# Fitting a nanobody to an archaeal Toprim domain-containing protein

How does a binder cover a greasy patch that is ringed with charge? This site, on an archaeal Toprim domain-containing protein, mixes aliphatic and aromatic side chains with lysines, arginines and carboxylates across helices and adjoining loops. Burying nonpolar surface generally helps binding, but a polar group that loses its water needs a new partner.

Target sequence: MSLSRRKFDYILEHVKRLKELSMECPVIVEGARDEQALRAVGVEGEILKVQTAGSVVEFCEGIAARYDEVILFTDLDSAGKRIGKAVKKYLTDKGVKVDDNTAKRLMYALDTAEAENLSKRFEKACRRFRYP

Starting nanobody (VHH): QVKLEESGGGSVQTGGSLRLTCAASGRTSSIFLMGWFRQAPGKEREFVSGITWFNGFTGYADSVKGRFTISRDNAKNTVDLQMNSLKPEDTAIYYCAATFGVIFRLDGGSSNYWGQGTQVTVSS

This is the structural model for those sequences.
């Protein structure tokens, strides 16, 4: 993986974007380790964990009753994509806006398919570019 | 609007220490990055140290590494600069800075908020 200064600036802007969005709507992750990683990069808003519900349907019904928009931050491996697709389809069918682009762009730029690794990858990038 | 107020400046002999504090007020929840710049007479304002608000990563100019330490207090909305082993070349007006952007800009952009500055004088 080649991490250029331009790609690093892109990563910084998307971390800032994620932080800002999280103050407006909840971020959906799979489990507690993902939540820990998002907190470590500065997500301060509500984080909802799919693994705390008995089913994807129960999880999504709770969300549709409370929120108009969510940020979807599930893993990009095959299991995470299956969960994310189900969540996105259900919530979209109920009229909830789903942003999964911020997560995909950020994980892709940091060369990780797992949300739980995001903070370690971001920290390494910051050290490489002596940021701030 | 963000308002920044510096304190802790003064005069000290070479080898001495000073601690600067910057208190932020107003729309502080939108601050992404805070830090310190300095300006000696006849010179351009230069970066000294910065800290990311969201996770506390720190950065330093090469000229101050190992001597200066930046820290934050999220509950008080303050940033401190501990300056040890001071040298005459550290003499300057020190400015607190904050930005909602991901980097500080000195190119005339409007993304930075500045304090009024505090004088630090290091005598030989």

The structures and binding effects described here may be believable, but all are computed and none is measured. Residues are numbered sequentially along each chain, without an antibody numbering scheme. Each variant is made from the best design so far, the working design, and compared with it.

Initially, the binder's CDR1 loop meets target Lys16 and Pro132, CDR2 reaches from target Val15 to Cys126 and Tyr131, and CDR3 lies against target Leu12, Glu13 and Lys16.

## 1. F54S

The CDR2 swap F54S comes out ahead in the prediction. Binder Phe54 lies against target Val15, Lys19, Val41, Gly42 and Phe122. Serine gives up much of that nonpolar contact but hydrogen-bonds to target Lys19 and Glu44, while binder Asn55 gains a hydrogen bond to the backbone of target Val41. These polar links plausibly repay the loss, and Ser54 is kept.

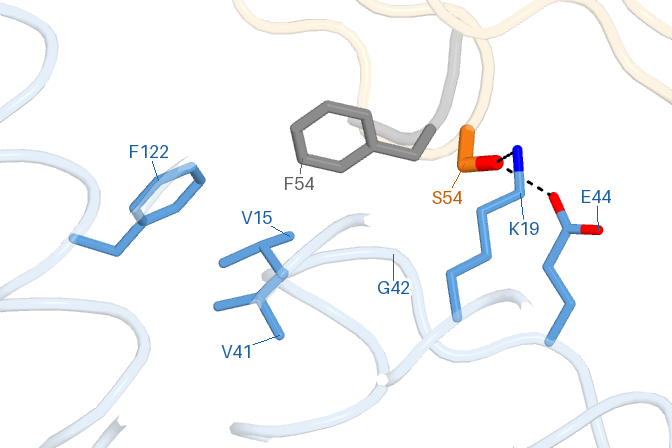
F54S, with the old side chain gray, the new one orange, and target Val15, Lys19, Val41, Gly42, Glu44 and Phe122 blue. The close-ups each come from a single predicted structure, whose polar contacts are dashed; the text counts only contacts that most of the models share.

## 2. I103Y

I103Y, in CDR3, ranks far worse. Binder Ile103 only grazes target Arg5, Leu12 and Tyr131, and the tyrosine variant cannot be placed reliably on the target. The contacts do not explain the result, and the working design is unchanged.

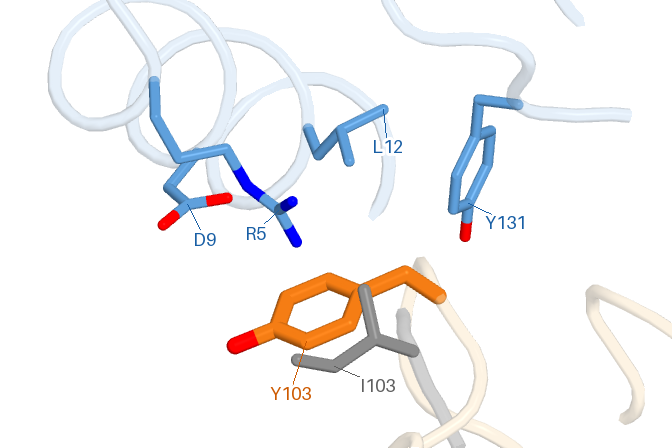
I103Y beside target Arg5, Asp9, Leu12 and Tyr131.

## 3. F57I

The calculation favors F57I in CDR2. Binder Phe57 rests on target Phe122, Glu123 and Cys126, whereas isoleucine in this model keeps the nonpolar partners and leaves the glutamate. A compact hydrophobic group may fit here with less crowding of the carboxylate. Ile57 joins the working design.

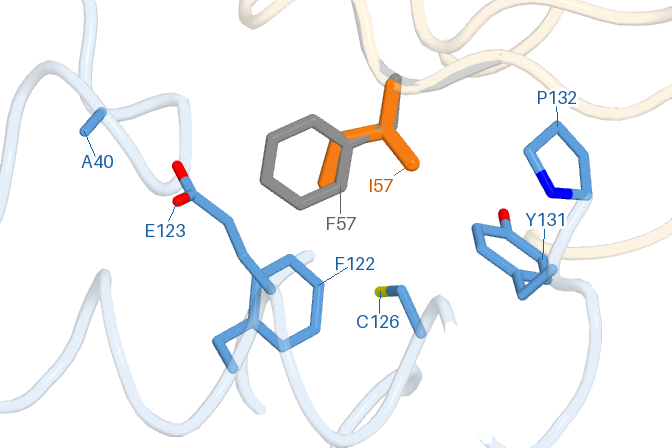
F57I among target residues including Phe122, Glu123 and Cys126.

## 4. V102Y

V102Y has a large negative predicted effect. In CDR3, binder Val102 nestles against target Leu12, Glu13 and Lys16 and makes a backbone hydrogen bond to target Tyr131. The variant has no dependable binding geometry, perhaps because a large ring cannot fit where the backbone approaches so closely. Valine stays.

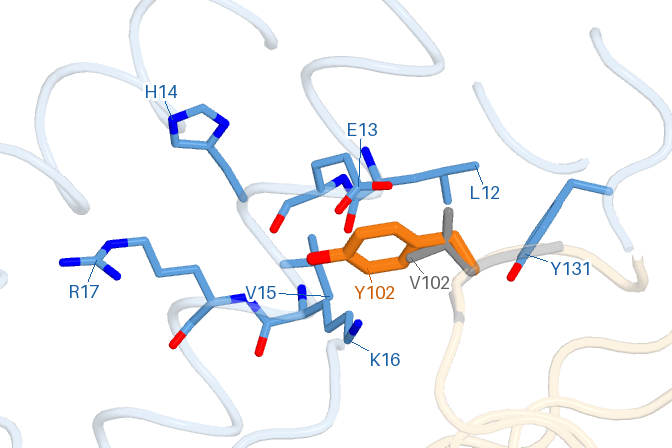
V102Y laid onto the earlier pose, near target Leu12, Glu13, Lys16 and Tyr131.

## 5. D107K

The CDR3 charge reversal D107K falls far behind in the prediction. Binder Asp107 has no consistent contact with the target, yet the lysine variant's placement becomes uncertain. Direct contacts offer no explanation, though an effect on loop shape or overall charge is possible. The swap is dropped.

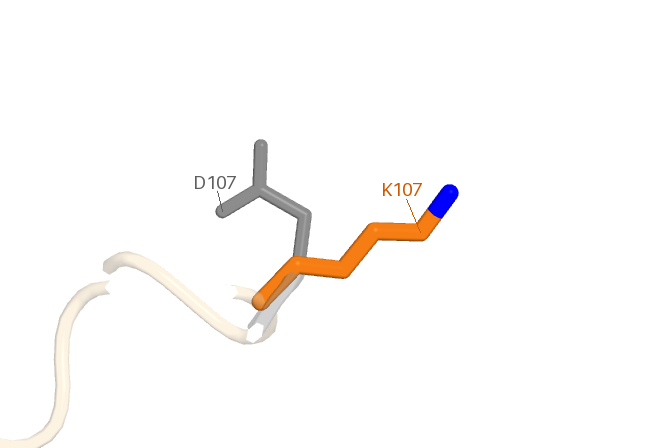
D107K laid onto the earlier pose, with no target residue close enough to draw.

## 6. T58Y

With T58Y, the design ranks about the same. Threonine and tyrosine at this CDR2 position both merely brush target Tyr131 and Pro132, so the larger side chain apparently finds no useful extra surface. The working design keeps Thr58.

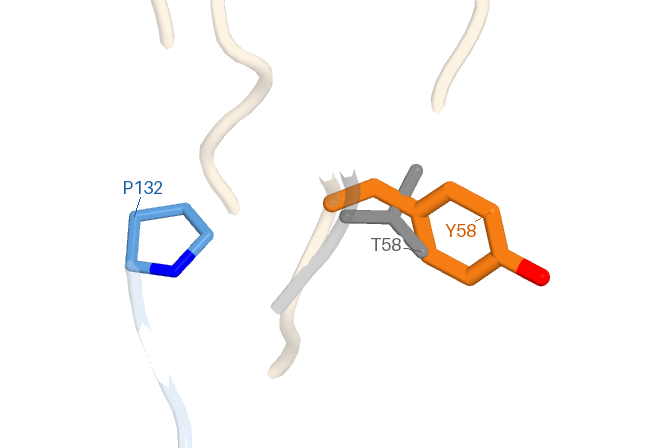
T58Y beside target Pro132.

## 7. F100D

F100D is strongly disfavored by the calculation. Binder Phe100, in CDR3, makes a backbone hydrogen bond to target Lys16. An aspartate near a lysine might suggest a salt bridge, but no trustworthy complex emerges. The added charge may disturb the loop or be costly to shield from water. Phe100 remains.

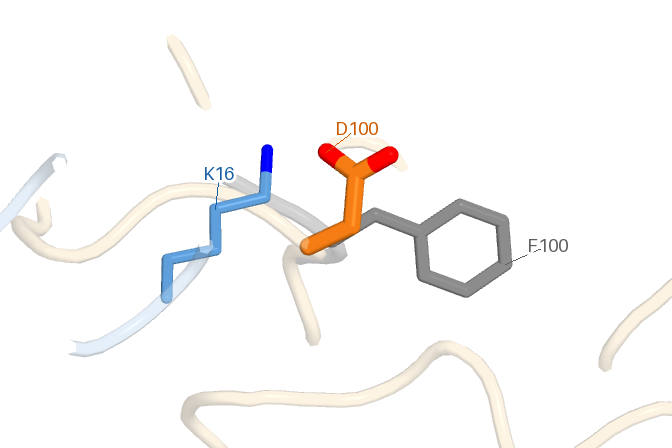
F100D laid onto the earlier pose, beside target Lys16.

## 8. T52R

T52R, in CDR2, ranks much worse. Binder Thr52 sits against target Tyr131, while the arginine variant finds no convincing placement. A long, charged side chain is probably hard to accommodate against this largely nonpolar loop, and the swap is discarded.

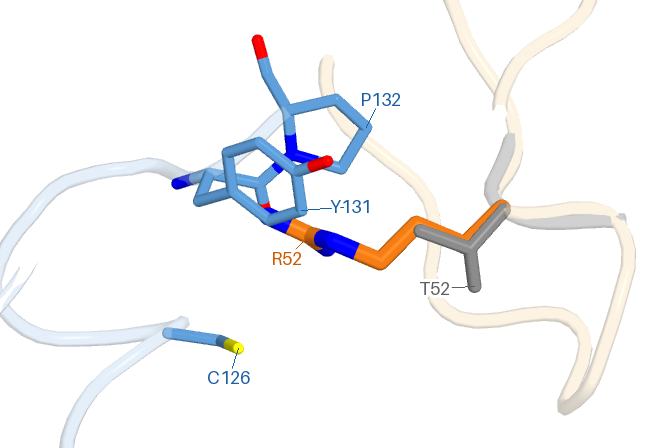
T52R laid onto the earlier pose, with target Cys126, Tyr131 and Pro132.

## 9. I103Y

Made on the current working design, I103Y ranks better. Binder Ile103 skims target Arg5 and Tyr131, whereas tyrosine lies against target Asp9, Leu12 and Tyr131 and hydrogen-bonds to Asp9. Its ring and hydroxyl appear to suit this mixed surface, although binder Phe100 loses its backbone hydrogen bond to target Lys16. Tyr103 is carried forward.

Only F57I separates this sequence from variant 2. The contacts do not explain the reversal, which could reflect sequence context or variability in the prediction.

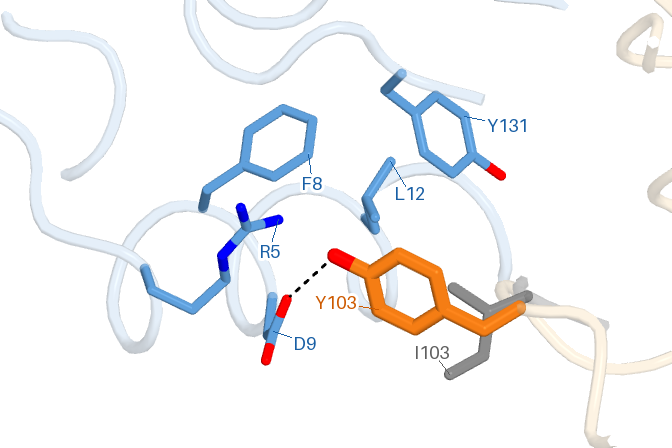
I103Y with target Arg5, Phe8, Asp9, Leu12 and Tyr131.

## 10. N55Y

The predicted effect of N55Y in CDR2 is negative. Binder Asn55 touches target Val41 and Gly42 and hydrogen-bonds to the Val41 backbone. Tyrosine instead bonds to the backbone of target Ser119 and contacts Ala40, Val41 and Phe122. Binder Tyr103 gains a hydrogen bond to target Arg5, but binder Ser54 loses its packing against target Lys19 and Glu44. Disturbing that neighbor may cost more than the ring gains, and Asn55 stays.

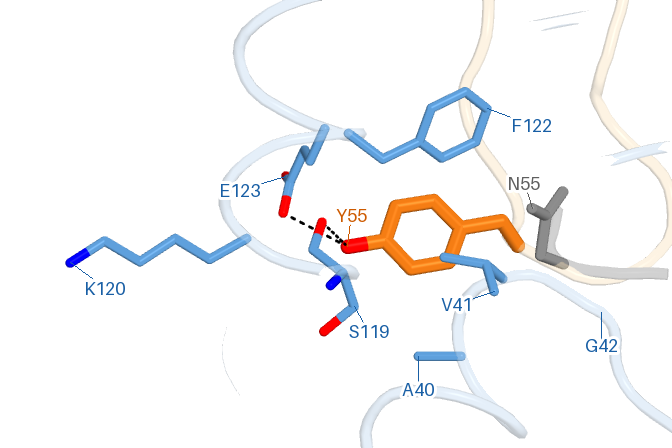
N55Y near target Ala40, Val41, Gly42, Ser119 and Phe122.

## 11. Y103V

Y103V comes out behind in the prediction. Valine makes only glancing contact with target Arg5, Leu12 and Tyr131, losing both the tyrosine's snug fit and its hydrogen bond to target Asp9. Binder Asn55 picks up contact with target Ala40, apparently too little to compensate. Reach seems useful at position 103 in this background, and tyrosine is retained.

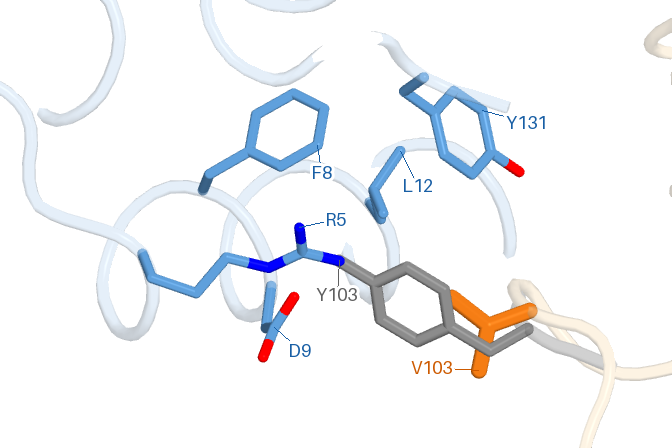
Y103V with target Arg5, Phe8, Asp9, Leu12 and Tyr131.

## 12. T52I, S54F and T58A

Together, the CDR2 swaps T52I, S54F and T58A are favored by the calculation. Binder Ile52 keeps threonine's contact with target Tyr131 and adds Pro132. Binder Phe54 trades serine's hydrogen bonds for a bed of target Val15, Ala40, Val41, Gly42 and Phe122. Binder position 58 remains peripheral.

Backbone hydrogen bonds linking binder Ile31 to target Lys19 and binder Asn55 to target Val41 also disappear, so nonpolar burial seems to replace a polar network. Serine ranks above phenylalanine in variant 1, but the neighbors now differ, and no single swap can take the credit. All three enter the working design.

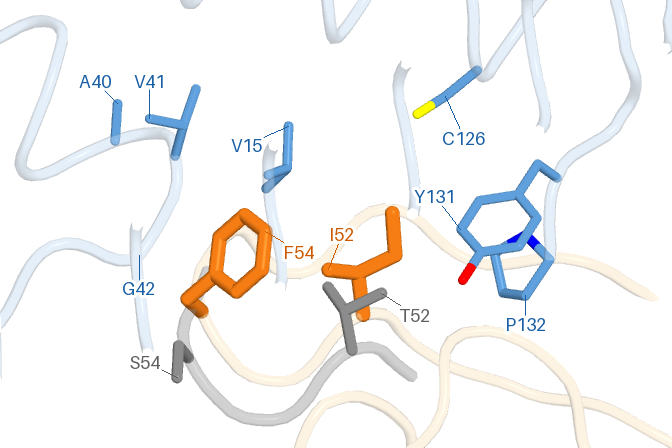
S54F and T52I with target Val15, Ala40, Val41, Gly42, Cys126, Tyr131 and Pro132.

## 13. F100N

F100N comes out roughly level in the prediction. Binder Phe100 now has only faint contact with target Lys16, as does asparagine. The ring therefore looks dispensable, which hints that charge is the trouble with F100D, although the backgrounds differ. The working design keeps Phe100.

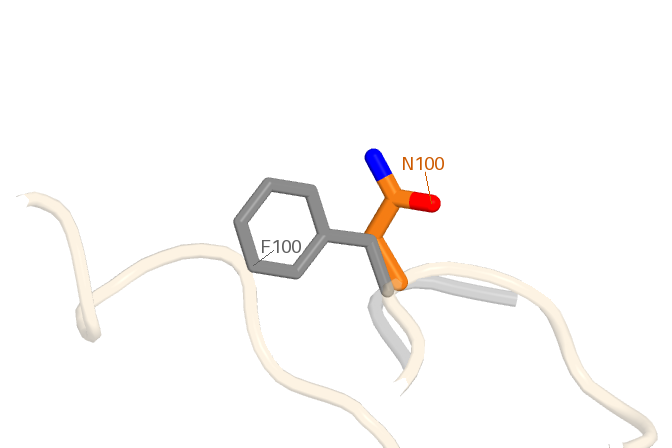
F100N, with no target residue close enough to draw.

## 14. S30K, L33P and Y103F

The combination of S30K, L33P and Y103F ranks far worse. In CDR1, Lys30 loses serine's slight contact with target Lys19, and Pro33 hardly reaches target Tyr131 and Pro132, which leucine covers. Binder Phe103 preserves the ring contacts but cannot hydrogen-bond to target Asp9. Binder Phe54 also slips away from target Val15 and Ala40. Proline may distort the backbone, but the effects cannot be separated, and none of the swaps is kept.

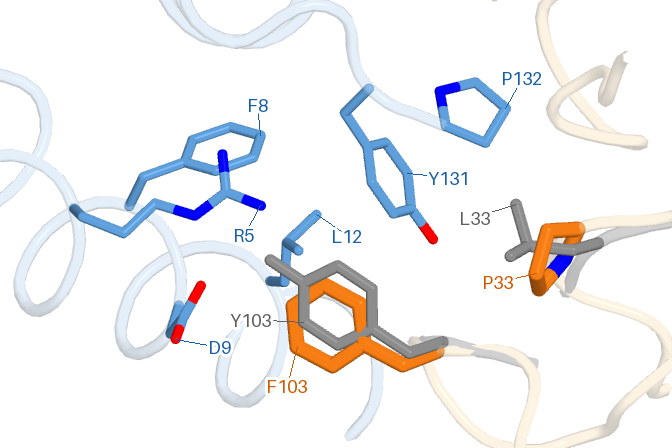
Y103F and L33P with target Arg5, Phe8, Asp9, Leu12, Tyr131 and Pro132.

## 15. N55D

For N55D, the predicted effect is strongly negative. Binder Asn55 lightly touches target Ala40, Phe122 and Glu123, and the aspartate variant has no reliable pose. Since the two side chains are similar in size, repulsion from target Glu123 or loss of the amide's hydrogen-bond donor is a reasonable guess. Asn55 is retained.

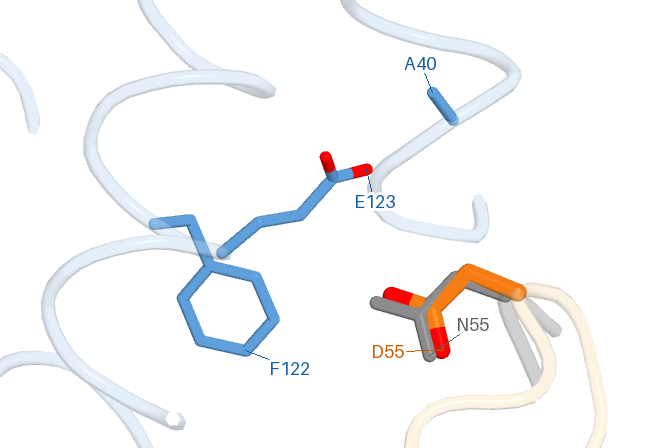
N55D laid onto the earlier pose, with target Ala40, Phe122 and Glu123.

## 16. I51S, F54I and A58L

The CDR2 set I51S, F54I and A58L comes out far behind in the prediction. Binder Ile51 and Ala58 lie at the fringe near target Pro132, while binder Phe54 covers the patch around target Val41. No credible complex is obtained for the variant. Losing the ring or altering the binder's internal packing could contribute, but the cause is unresolved and the set is dropped.

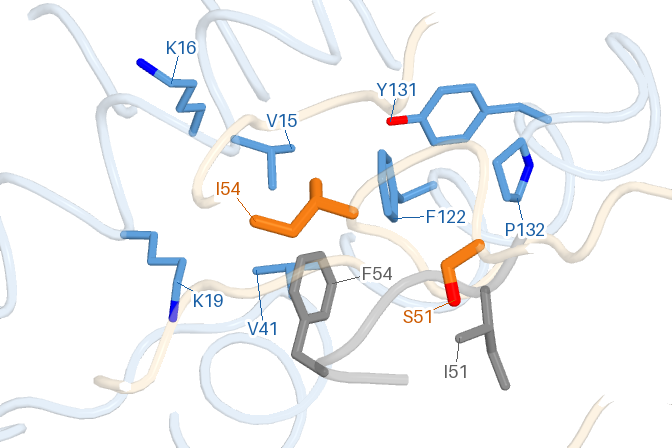
F54I and I51S laid onto the earlier pose, near target Val15, Val41, Phe122, Tyr131 and Pro132.

## The final design

The best design overall is variant 12, which ranks far better than the start in the prediction. It carries T52I, F57I, T58A and I103Y, with position 54 back at its original phenylalanine, and its interface is modelled with confidence.

Final sequence: QVKLEESGGGSVQTGGSLRLTCAASGRTSSIFLMGWFRQAPGKEREFVSGIIWFNGIAGYADSVKGRFTISRDNAKNTVDLQMNSLKPEDTAIYYCAATFGVYFRLDGGSSNYWGQGTQVTVSS

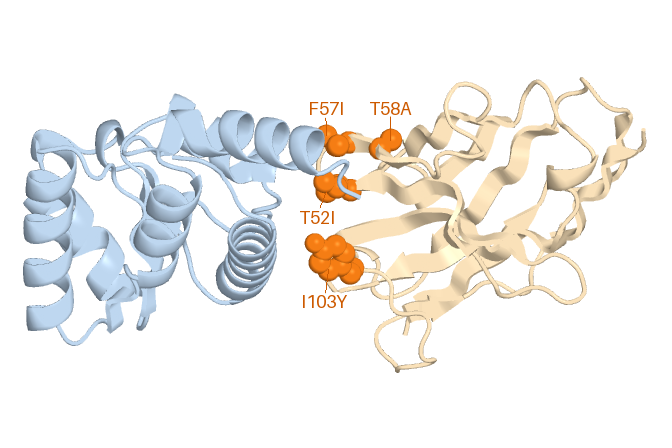
The final complex, with the target pale blue, the binder pale orange and side chains that differ from the start as orange spheres.

## What this target wants from a binder

The predictions favor a well-fitted nonpolar CDR2. Binder Ile52, alongside Leu33 of CDR1, covers target Tyr131 and Pro132, and binder Ile57 meets target Cys126 and, in the final model, Glu123. Binder position 54 has two workable options: serine bonding to target Lys19 and Glu44, or, accompanied by Ile52 and Ala58, phenylalanine on the patch around target Val41.

Along the target's first helix, binder Phe32 rests on Val15 and Lys16. Here the calculation prefers a compact valine at binder position 102 and, in the later designs, a tyrosine at 103 that covers target Leu12 and hydrogen-bonds to Asp9.

The predictions disfavor tyrosine at binder positions 55 and 102, arginine at 52, aspartate at 55 or 100, and lysine at 107. Positions 58 and 100 tolerate the uncharged swaps tried singly, but a change of charge can carry a large predicted cost even where a residue has little contact with the target.